# Antibody Fv design against an Apocrita carboxypeptidase

Target, a carboxypeptidase from Apocrita (possibly a single domain): MTTICQILCPVARLCGISWPYVPVNRRRYAQGRDGIGPGDQEWGYTSVRPGAHMFWWLYYTTANVSSSYHEKPLIIWLQGGPSASSTGFGNFMELGPLDENLRPRNYTWVKYYNMLFIDNPVGTGFSYVDSSDLLAKSMNEIGADLLVCIKNFYEKFPEFSATPAYIVGESYGGKYTAEFAKVWYEARTEK

Starting Fv, with heavy (H:) and light (L:) chains each numbered sequentially: VH: QVQLVQSGAEVKKPGSSVKVSCKASGGTLSNYAISWVRQAPGQGLEWMGGILPILGMANYAQKFQGRVTITADESTSTAYMELSSLRSEDTAVYYCARERPLPGGIIILGVGGLDIWGQGTTVTVSS VL: QSALTQPASVSASPGQSITISCTGTSSDIGYYNFVSWYQQHPGKAPKLLIFDVSNRPSGVSHRFSGSKSGNTASLTISGLQAEDEADYYCASYTGGDYVVFGTGTKVTVL

Modelled complex:
Amino acid sequence: MTTICQILCPVARLCGISWPYVPVNRRRYAQGRDGIGPGDQEWGYTSVRPGAHMFWWLYYTTANVSSSYHEKPLIIWLQGGPSASSTGFGNFMELGPLDENLRPRNYTWVKYYNMLFIDNPVGTGFSYVDSSDLLAKSMNEIGADLLVCIKNFYEKFPEFSATPAYIVGESYGGKYTAEFAKVWYEARTEK
Amino acid sequence: QVQLVQSGAEVKKPGSSVKVSCKASGGTLSNYAISWVRQAPGQGLEWMGGILPILGMANYAQKFQGRVTITADESTSTAYMELSSLRSEDTAVYYCARERPLPGGIIILGVGGLDIWGQGTTVTVSS
Amino acid sequence: QSALTQPASVSASPGQSITISCTGTSSDIGYYNFVSWYQQHPGKAPKLLIFDVSNRPSGVSHRFSGSKSGNTASLTISGLQAEDEADYYCASYTGGDYVVFGTGTKVTVL
């Protein structure tokens, strides 16, 4: 179960799109450079716990830059509600470069910002667990999973370390943002 | 040194609206969160809402939801707060304030201490 | 969201120490470590004294210290001076309501 289409099947509309030129390659479900829509992008899974896999999707900004994408802010988007994913709802229904029918959106934040959509908690959107007993059971576990995902993101893309980052939640996503803030501060003060 | 300079005092009638400006001098509002806080005469501080100016994304305290609108203009480094359907109990001093980022330069509305305050704008609502 | 509870007033003589309490709930002060304290002199804007429970911004006297235990945050002013006479407010991140201030404490230097 390693193709981009299999990863995107929880967004059933996207599974109806033929991707004949997406090479079947084991690296694609771990991390990928190519994706749907305009501009440079990266996507992949972070193993936040054994058997728990959090999906993230980075769109580099399409704004004019003088030397690198990292000149523009990084917006980390956390969608609300256990049934509403960041990549499904925030990306395809609101702010991403393509709408839910895979058509260019006239208004998109990617024109101004680097956008990172994280499917939180595991088990929503493209994020998954190997068995249902591995689902996060508390807000504290949700925050811990997010911390692993975001720390791993900065390890993979260290150029963003000096870039201002905004963590933004919509609806129930505000609670995830608050929990991440708590866990992030605690991890920094313990180190 | 960055300063937040607010617009001047206003006298308003009940039922009208007021819009207060907050301009960064000696710096920018980009890469910060901006909060609006009011204080009625003889009363304490009350958080009304805040904005991430670079995103244009505002959030409000539940008490003010539906009456307050917070906006920002990055090109002028100015934030605005508009309060509609004014009542006499809206008579207060209105402050804008800048929030400190978290370690690593991460900005999350409401978690940072408010380290730079505007001078305050007195709004008087009377018939 | 209810304001955080502070004593209405505290007084002490110069050179003494005072502690101002700020009581919230297990959903705010008891859960998050995003508590700040502000000093306000009459007719002036508030000034940040403490952020993140116990951190002082540069330029704030070491006479001011902050802590918390359970659902209560505390501001301690040691070596009380005449210029410390002011109103003091705590604030806490609360998640869904973002920021809530305390009821305020008037400090009088006798």

Every structure and effect on binding described here comes from computation, not experiment.

Mutant 1. H:N31D + L:N55K changed CDR-H1 and CDR-L2 of the starting design, which had no reliable placement on the target and thus no assignable contacts. Predicted affinity decreased. The mutant's placement was also uncertain, leaving the loss unexplained.

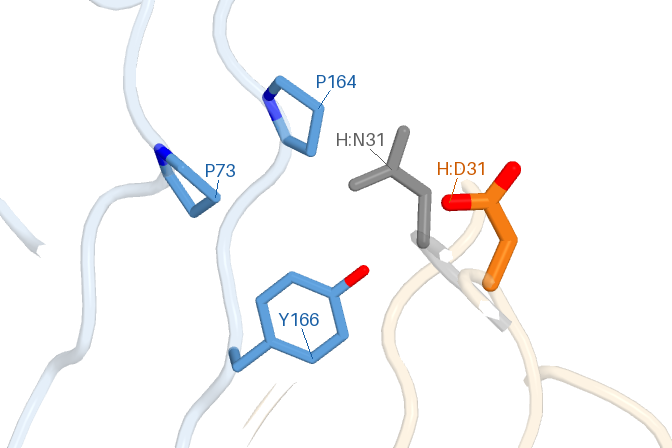
H:N31D near target Pro73, Pro164 and Tyr166, with the old side chain gray, the new one orange and target residues blue. Throughout, dashed lines are the polar contacts of just the one model drawn; the description keeps to bonds found in a majority of the models.

Mutant 2. L:Y31G + L:F34Y + L:Y93L altered three aromatics in CDR-L1 and CDR-L3, none with known contacts. The modelled interaction got weaker. Two rings were gone, but without a dependable pose no replacement could be blamed.

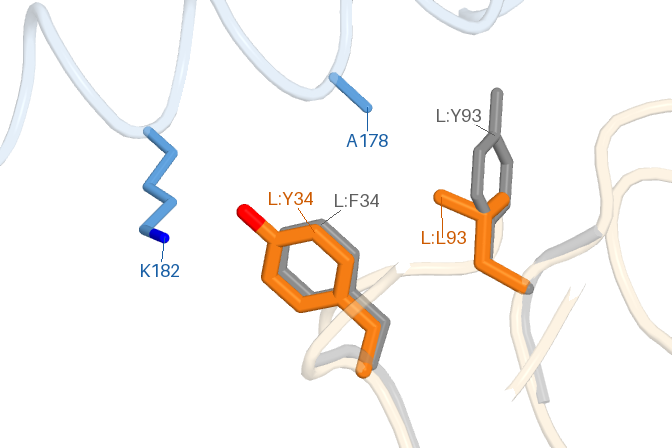
L:F34Y + L:Y93L near target Ala178 and Lys182, with the old binder laid onto the new pose.

Mutant 3. H:I54W + H:I106M exchanged isoleucines in CDR-H2 and CDR-H3, whose partners were likewise unknown. The pair was predicted to impair binding, and the model remained too uncertain to say why.

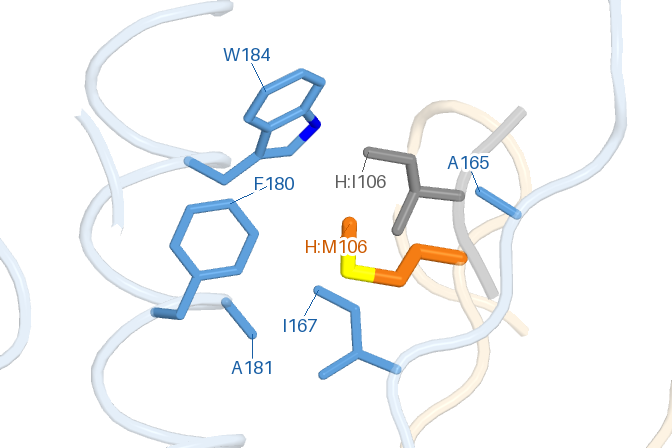
H:I106M among target Ala165, Ile167, Phe180, Ala181 and Trp184.

Mutant 4. L:Y32N + L:D52N + L:Y93S put small polar groups in place of two tyrosines and removed a CDR-L2 charge, again without a known pose. Predicted affinity fell. No trustworthy contacts emerged, and the starting design remained the incumbent.

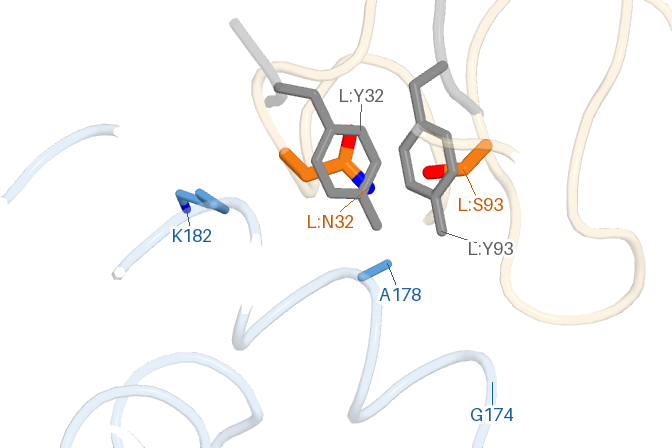
L:Y32N + L:Y93S near target Gly174, Ala178 and Lys182.

Mutant 5. L:Y31R replaced a CDR-L1 tyrosine that had no established partner. Predicted affinity rose sharply, and this became the incumbent. In the now well-defined complex, L:Arg31 formed a salt bridge with target Glu179 and a hydrogen bond to Asn140. It also lay against Lys182, despite their like charges. The polar contacts probably helped anchor the Fv on this helix.

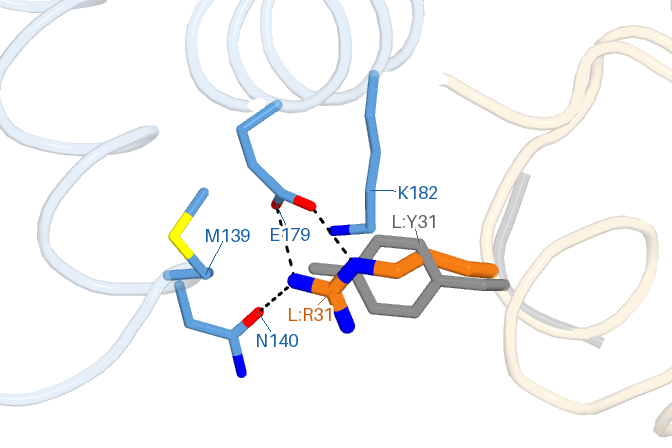
L:Y31R with target Met139, Asn140, Glu179 and Lys182.

Mutant 6. H:L102G + L:D52K removed a CDR-H3 leucine that grazed target Trp184 and reversed the charge of an aspartate resting against Tyr185. The modelled interaction got much weaker. The defined pose was lost, perhaps through glycine loosening the loop or lysine facing a helix that already carried Lys182.

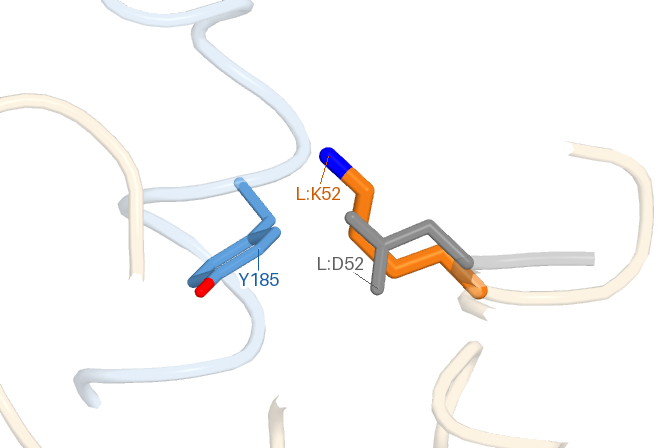
L:D52K beside target Tyr185.

Mutant 7. L:N33K lengthened a CDR-L1 residue that lay against target Tyr185. This was predicted to impair binding. The lysine only brushed Glu186, forming no salt bridge, and L:Arg31 lost its packing with Lys182. New contacts from H:Pro103 to Tyr185 and L:Phe34 to Lys182 apparently did not compensate.

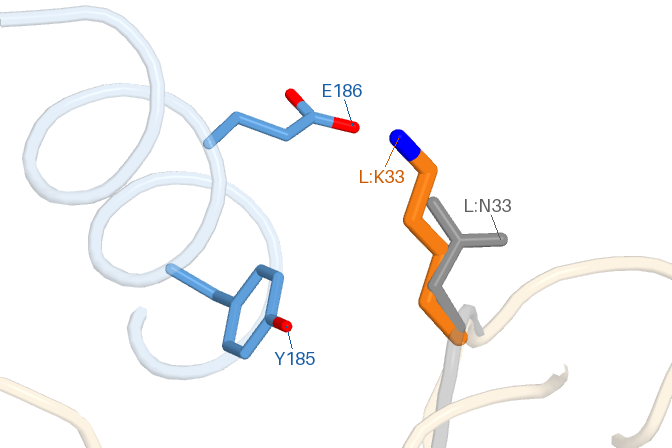
L:N33K with target Tyr185 and Glu186.

Mutant 8. H:L55R + H:G105N + L:R31Y changed three contact sites. H:Leu55 had nestled among target Ile75, Trp109, Tyr113 and Tyr166, H:Gly105 had paired with the Ala165 backbone, and L:Arg31 had engaged Asn140, Glu179 and Lys182. Predicted affinity increased greatly, and all three replacements were carried forward. H:Arg55 lay along Tyr112 and Tyr113, with a backbone hydrogen bond to the latter. H:Asn105 kept the Ala165 pairing, hydrogen-bonded to the Ala162 backbone and contacted Pro164, plausibly securing CDR-H3. The restored L:Tyr31 hydrogen-bonded to Glu179 and met Lys182 without charge repulsion. H:Pro53, H:Ile54 and H:Ile107 also gained packing, so no single replacement could take the credit.

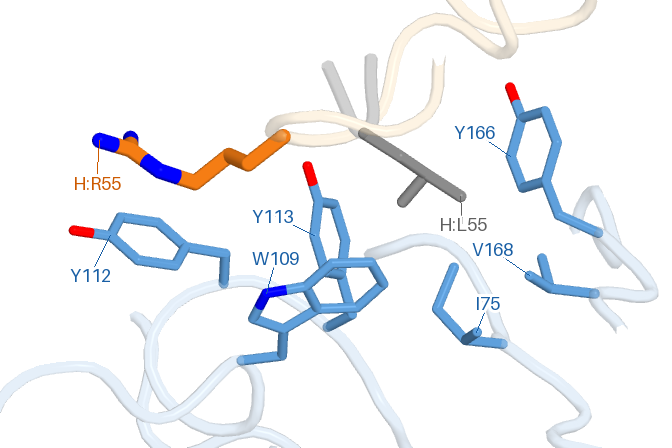
H:L55R with target Ile75, Trp109, Tyr112, Tyr113, Tyr166 and Val168.

Mutant 9. H:R55Y put a ring where arginine had lain along target Tyr112 and Tyr113. The modelled interaction weakened severely, and the Fv could no longer be placed reliably. Since leucine and arginine both supported a pose, the site may not accommodate a broad, rigid side chain.

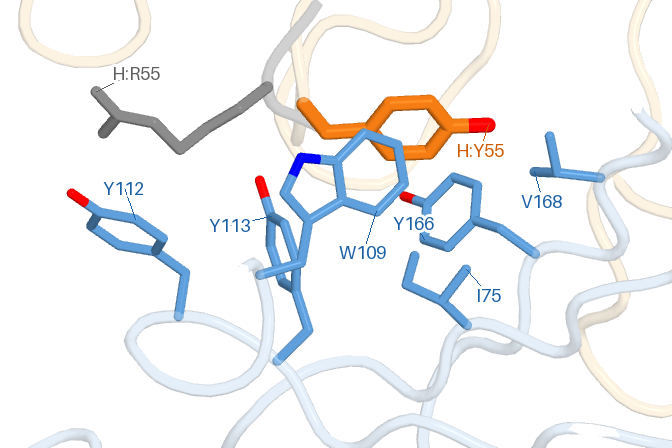
H:R55Y near target Ile75, Trp109, Tyr112, Tyr113, Tyr166 and Val168.

Mutant 10. H:N31V + H:L52V + H:I54F altered residues touching, respectively, target Pro164, Tyr166, and the cluster of Ile75, Tyr113 and Tyr166. Predicted affinity dropped steeply. H:Val31 made a backbone hydrogen bond to Tyr166 and H:Val52 still met that residue, but H:Phe54 only skimmed Tyr113. H:Pro53 took up contacts with Ile75 and Tyr113, while L:Tyr32 left Lys182. A poorly fitting phenylalanine was one possible cause.

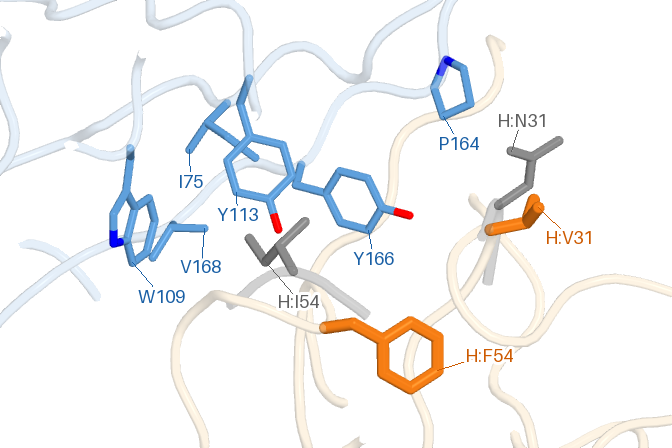
H:I54F + H:N31V with target Ile75, Trp109, Tyr113, Pro164, Tyr166 and Val168.

Mutant 11. H:P103W replaced a CDR-H3 proline that touched target Arg188 and made a backbone hydrogen bond to Trp184. It was predicted to impair binding greatly. Tryptophan contacted both residues, but the hydrogen bond vanished and H:Leu102 lost Trp184. H:Asn105 traded Ala162 and Pro164 for the Ser161 and Thr163 backbones. Proline had probably held the loop in shape.

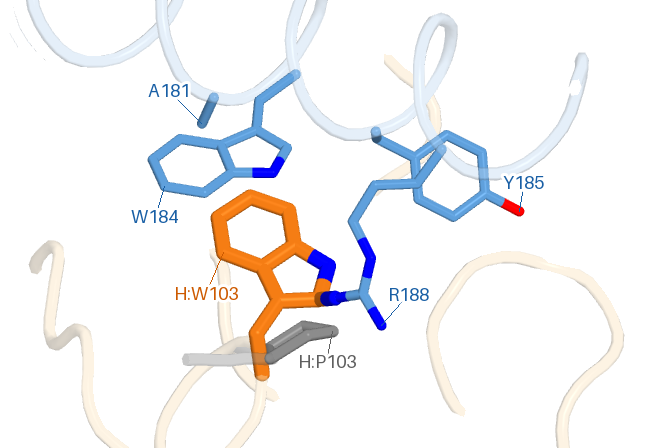
H:P103W with target Ala181, Trp184, Tyr185 and Arg188.

Mutant 12. L:Y32N removed a CDR-L1 ring lying over target Ala178 and Lys182. The modelled interaction became far weaker. Asparagine made no lasting contact, probably being too short and polar to cover the alanine and the lysine's hydrocarbon stem.

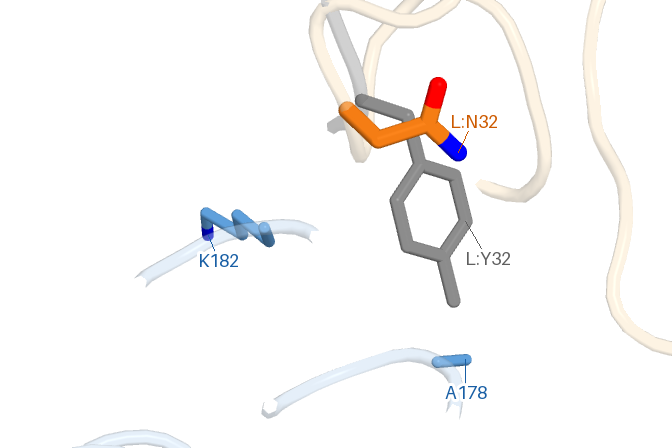
L:Y32N with target Ala178 and Lys182.

Mutant 13. L:F34W enlarged a ring seated against target Ala181 and Tyr185. A large decrease in predicted affinity followed. Tryptophan kept both contacts and reached Lys182, but H:Pro103 lost Arg188 and H:Asn105 lost Pro164. The added bulk may have displaced CDR-H3.

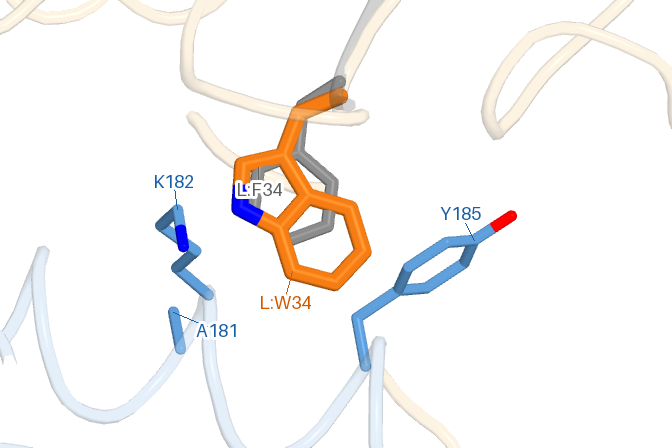
L:F34W with target Ala181, Lys182 and Tyr185.

Mutant 14. H:R55L + L:Y31N replaced the arginine beside target Tyr112 and Tyr113 and the tyrosine engaging Glu179 and Lys182. Predicted affinity decreased. Leucine regained its earlier hydrophobic partners, but H:Pro53 lost Tyr166 and H:Ile54 shifted from Ile75 to Pro73. L:Asn31 hydrogen-bonded to Lys182 and missed Glu179, which both arginine and tyrosine had reached. Either replacement could have caused the loss.

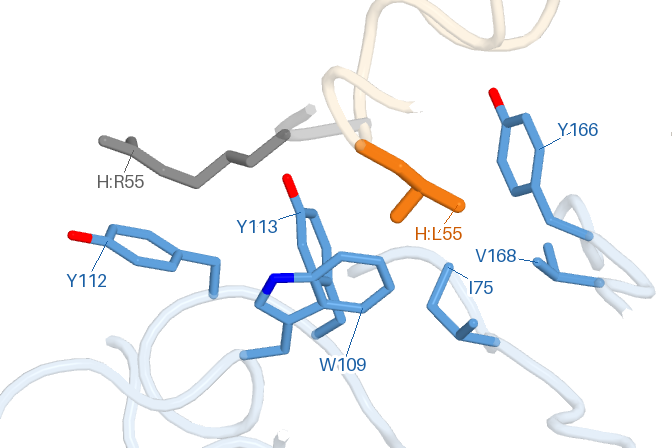
H:R55L with target Ile75, Trp109, Tyr112, Tyr113, Tyr166 and Val168.

Mutant 15. H:I54R + L:N33L added charge where isoleucine met target Ile75, Tyr113 and Tyr166, and removed polarity beside Tyr185. The modelled interaction got much weaker, with no credible pose remaining. Arginine may have suited that hydrophobic patch poorly, although neither replacement was tested alone.

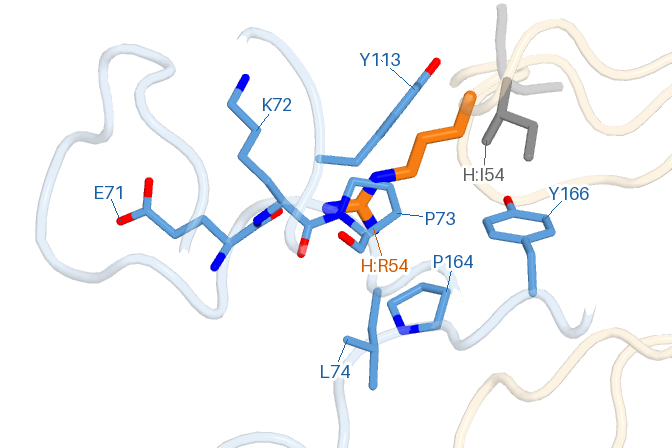
H:I54R laid onto the earlier design's pose, near target Glu71, Lys72, Pro73, Leu74, Tyr113, Pro164 and Tyr166.

Mutant 16. L:Y93F + L:G96D changed two CDR-L3 residues, a tyrosine touching target Ala178 and a glycine without a steady partner. The pair was predicted to improve binding and was kept. L:Phe93 preserved the Ala178 contact, L:Asp96 formed a salt bridge with Lys175, and L:Phe34 reached Lys182. The new charge pair was the likeliest contributor, though it was not isolated.

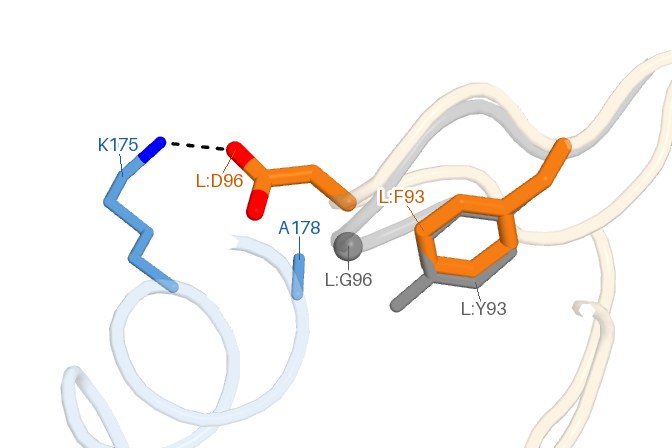
L:Y93F + L:G96D with target Lys175 and Ala178.

Mutant 16 was the best design overall, with a confidently modelled interface and far higher predicted affinity than the start. It carried H:L55R + H:G105N + L:Y93F + L:G96D.

Final sequence: VH: QVQLVQSGAEVKKPGSSVKVSCKASGGTLSNYAISWVRQAPGQGLEWMGGILPIRGMANYAQKFQGRVTITADESTSTAYMELSSLRSEDTAVYYCARERPLPGNIIILGVGGLDIWGQGTTVTVSS VL: QSALTQPASVSASPGQSITISCTGTSSDIGYYNFVSWYQQHPGKAPKLLIFDVSNRPSGVSHRFSGSKSGNTASLTISGLQAEDEADYYCASFTGDDYVVFGTGTKVTVL

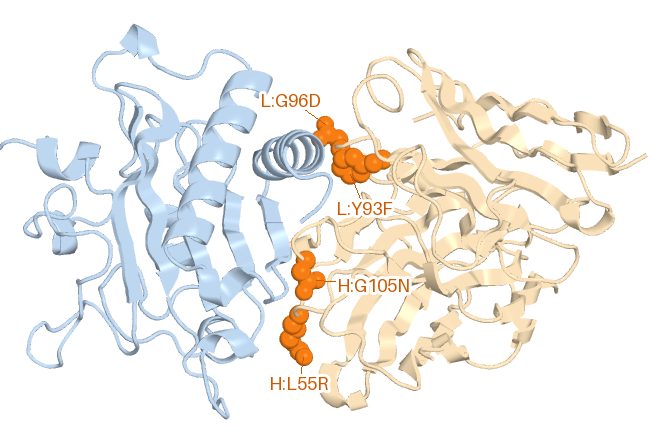
The final complex, with the target pale blue, the binder pale orange and side chains differing from the start as orange spheres.

The predictions favored a CDR-H3 that paired with the target's strand and filled the space beside the adjoining helix. H:Asn105 and H:Ile107 made backbone hydrogen bonds to Ala165 and Ile167, H:Pro103 held Trp184 and Arg188, and aliphatic H:Leu102, H:Ile106 and H:Ile108 together covered Tyr154, Ile167, Ala181 and Trp184. In CDR-H2, H:Leu52, H:Pro53, H:Ile54 and H:Met57 supplied nonaromatic, hydrophobic cover for Ile75, Trp77, Trp109 and Tyr166. H:Arg55 was retained, though it was not among the final model's steady contacts.

Along the helix, the predictions favored tyrosine at L:32 and phenylalanine at L:34 over Ala178, Ala181, Lys182 and Tyr185, with asparagine at L:33. They also favored a hydrogen-bond donor at L:31 long enough to reach Glu179, and an acid at L:96 facing Lys175. The clearest things to avoid were large rings at H:55, H:103 and L:34, a short polar residue at L:32, and lysine at L:33. Replacements at H:54, H:102 and L:52 also looked unfavorable, but were tried only in combinations.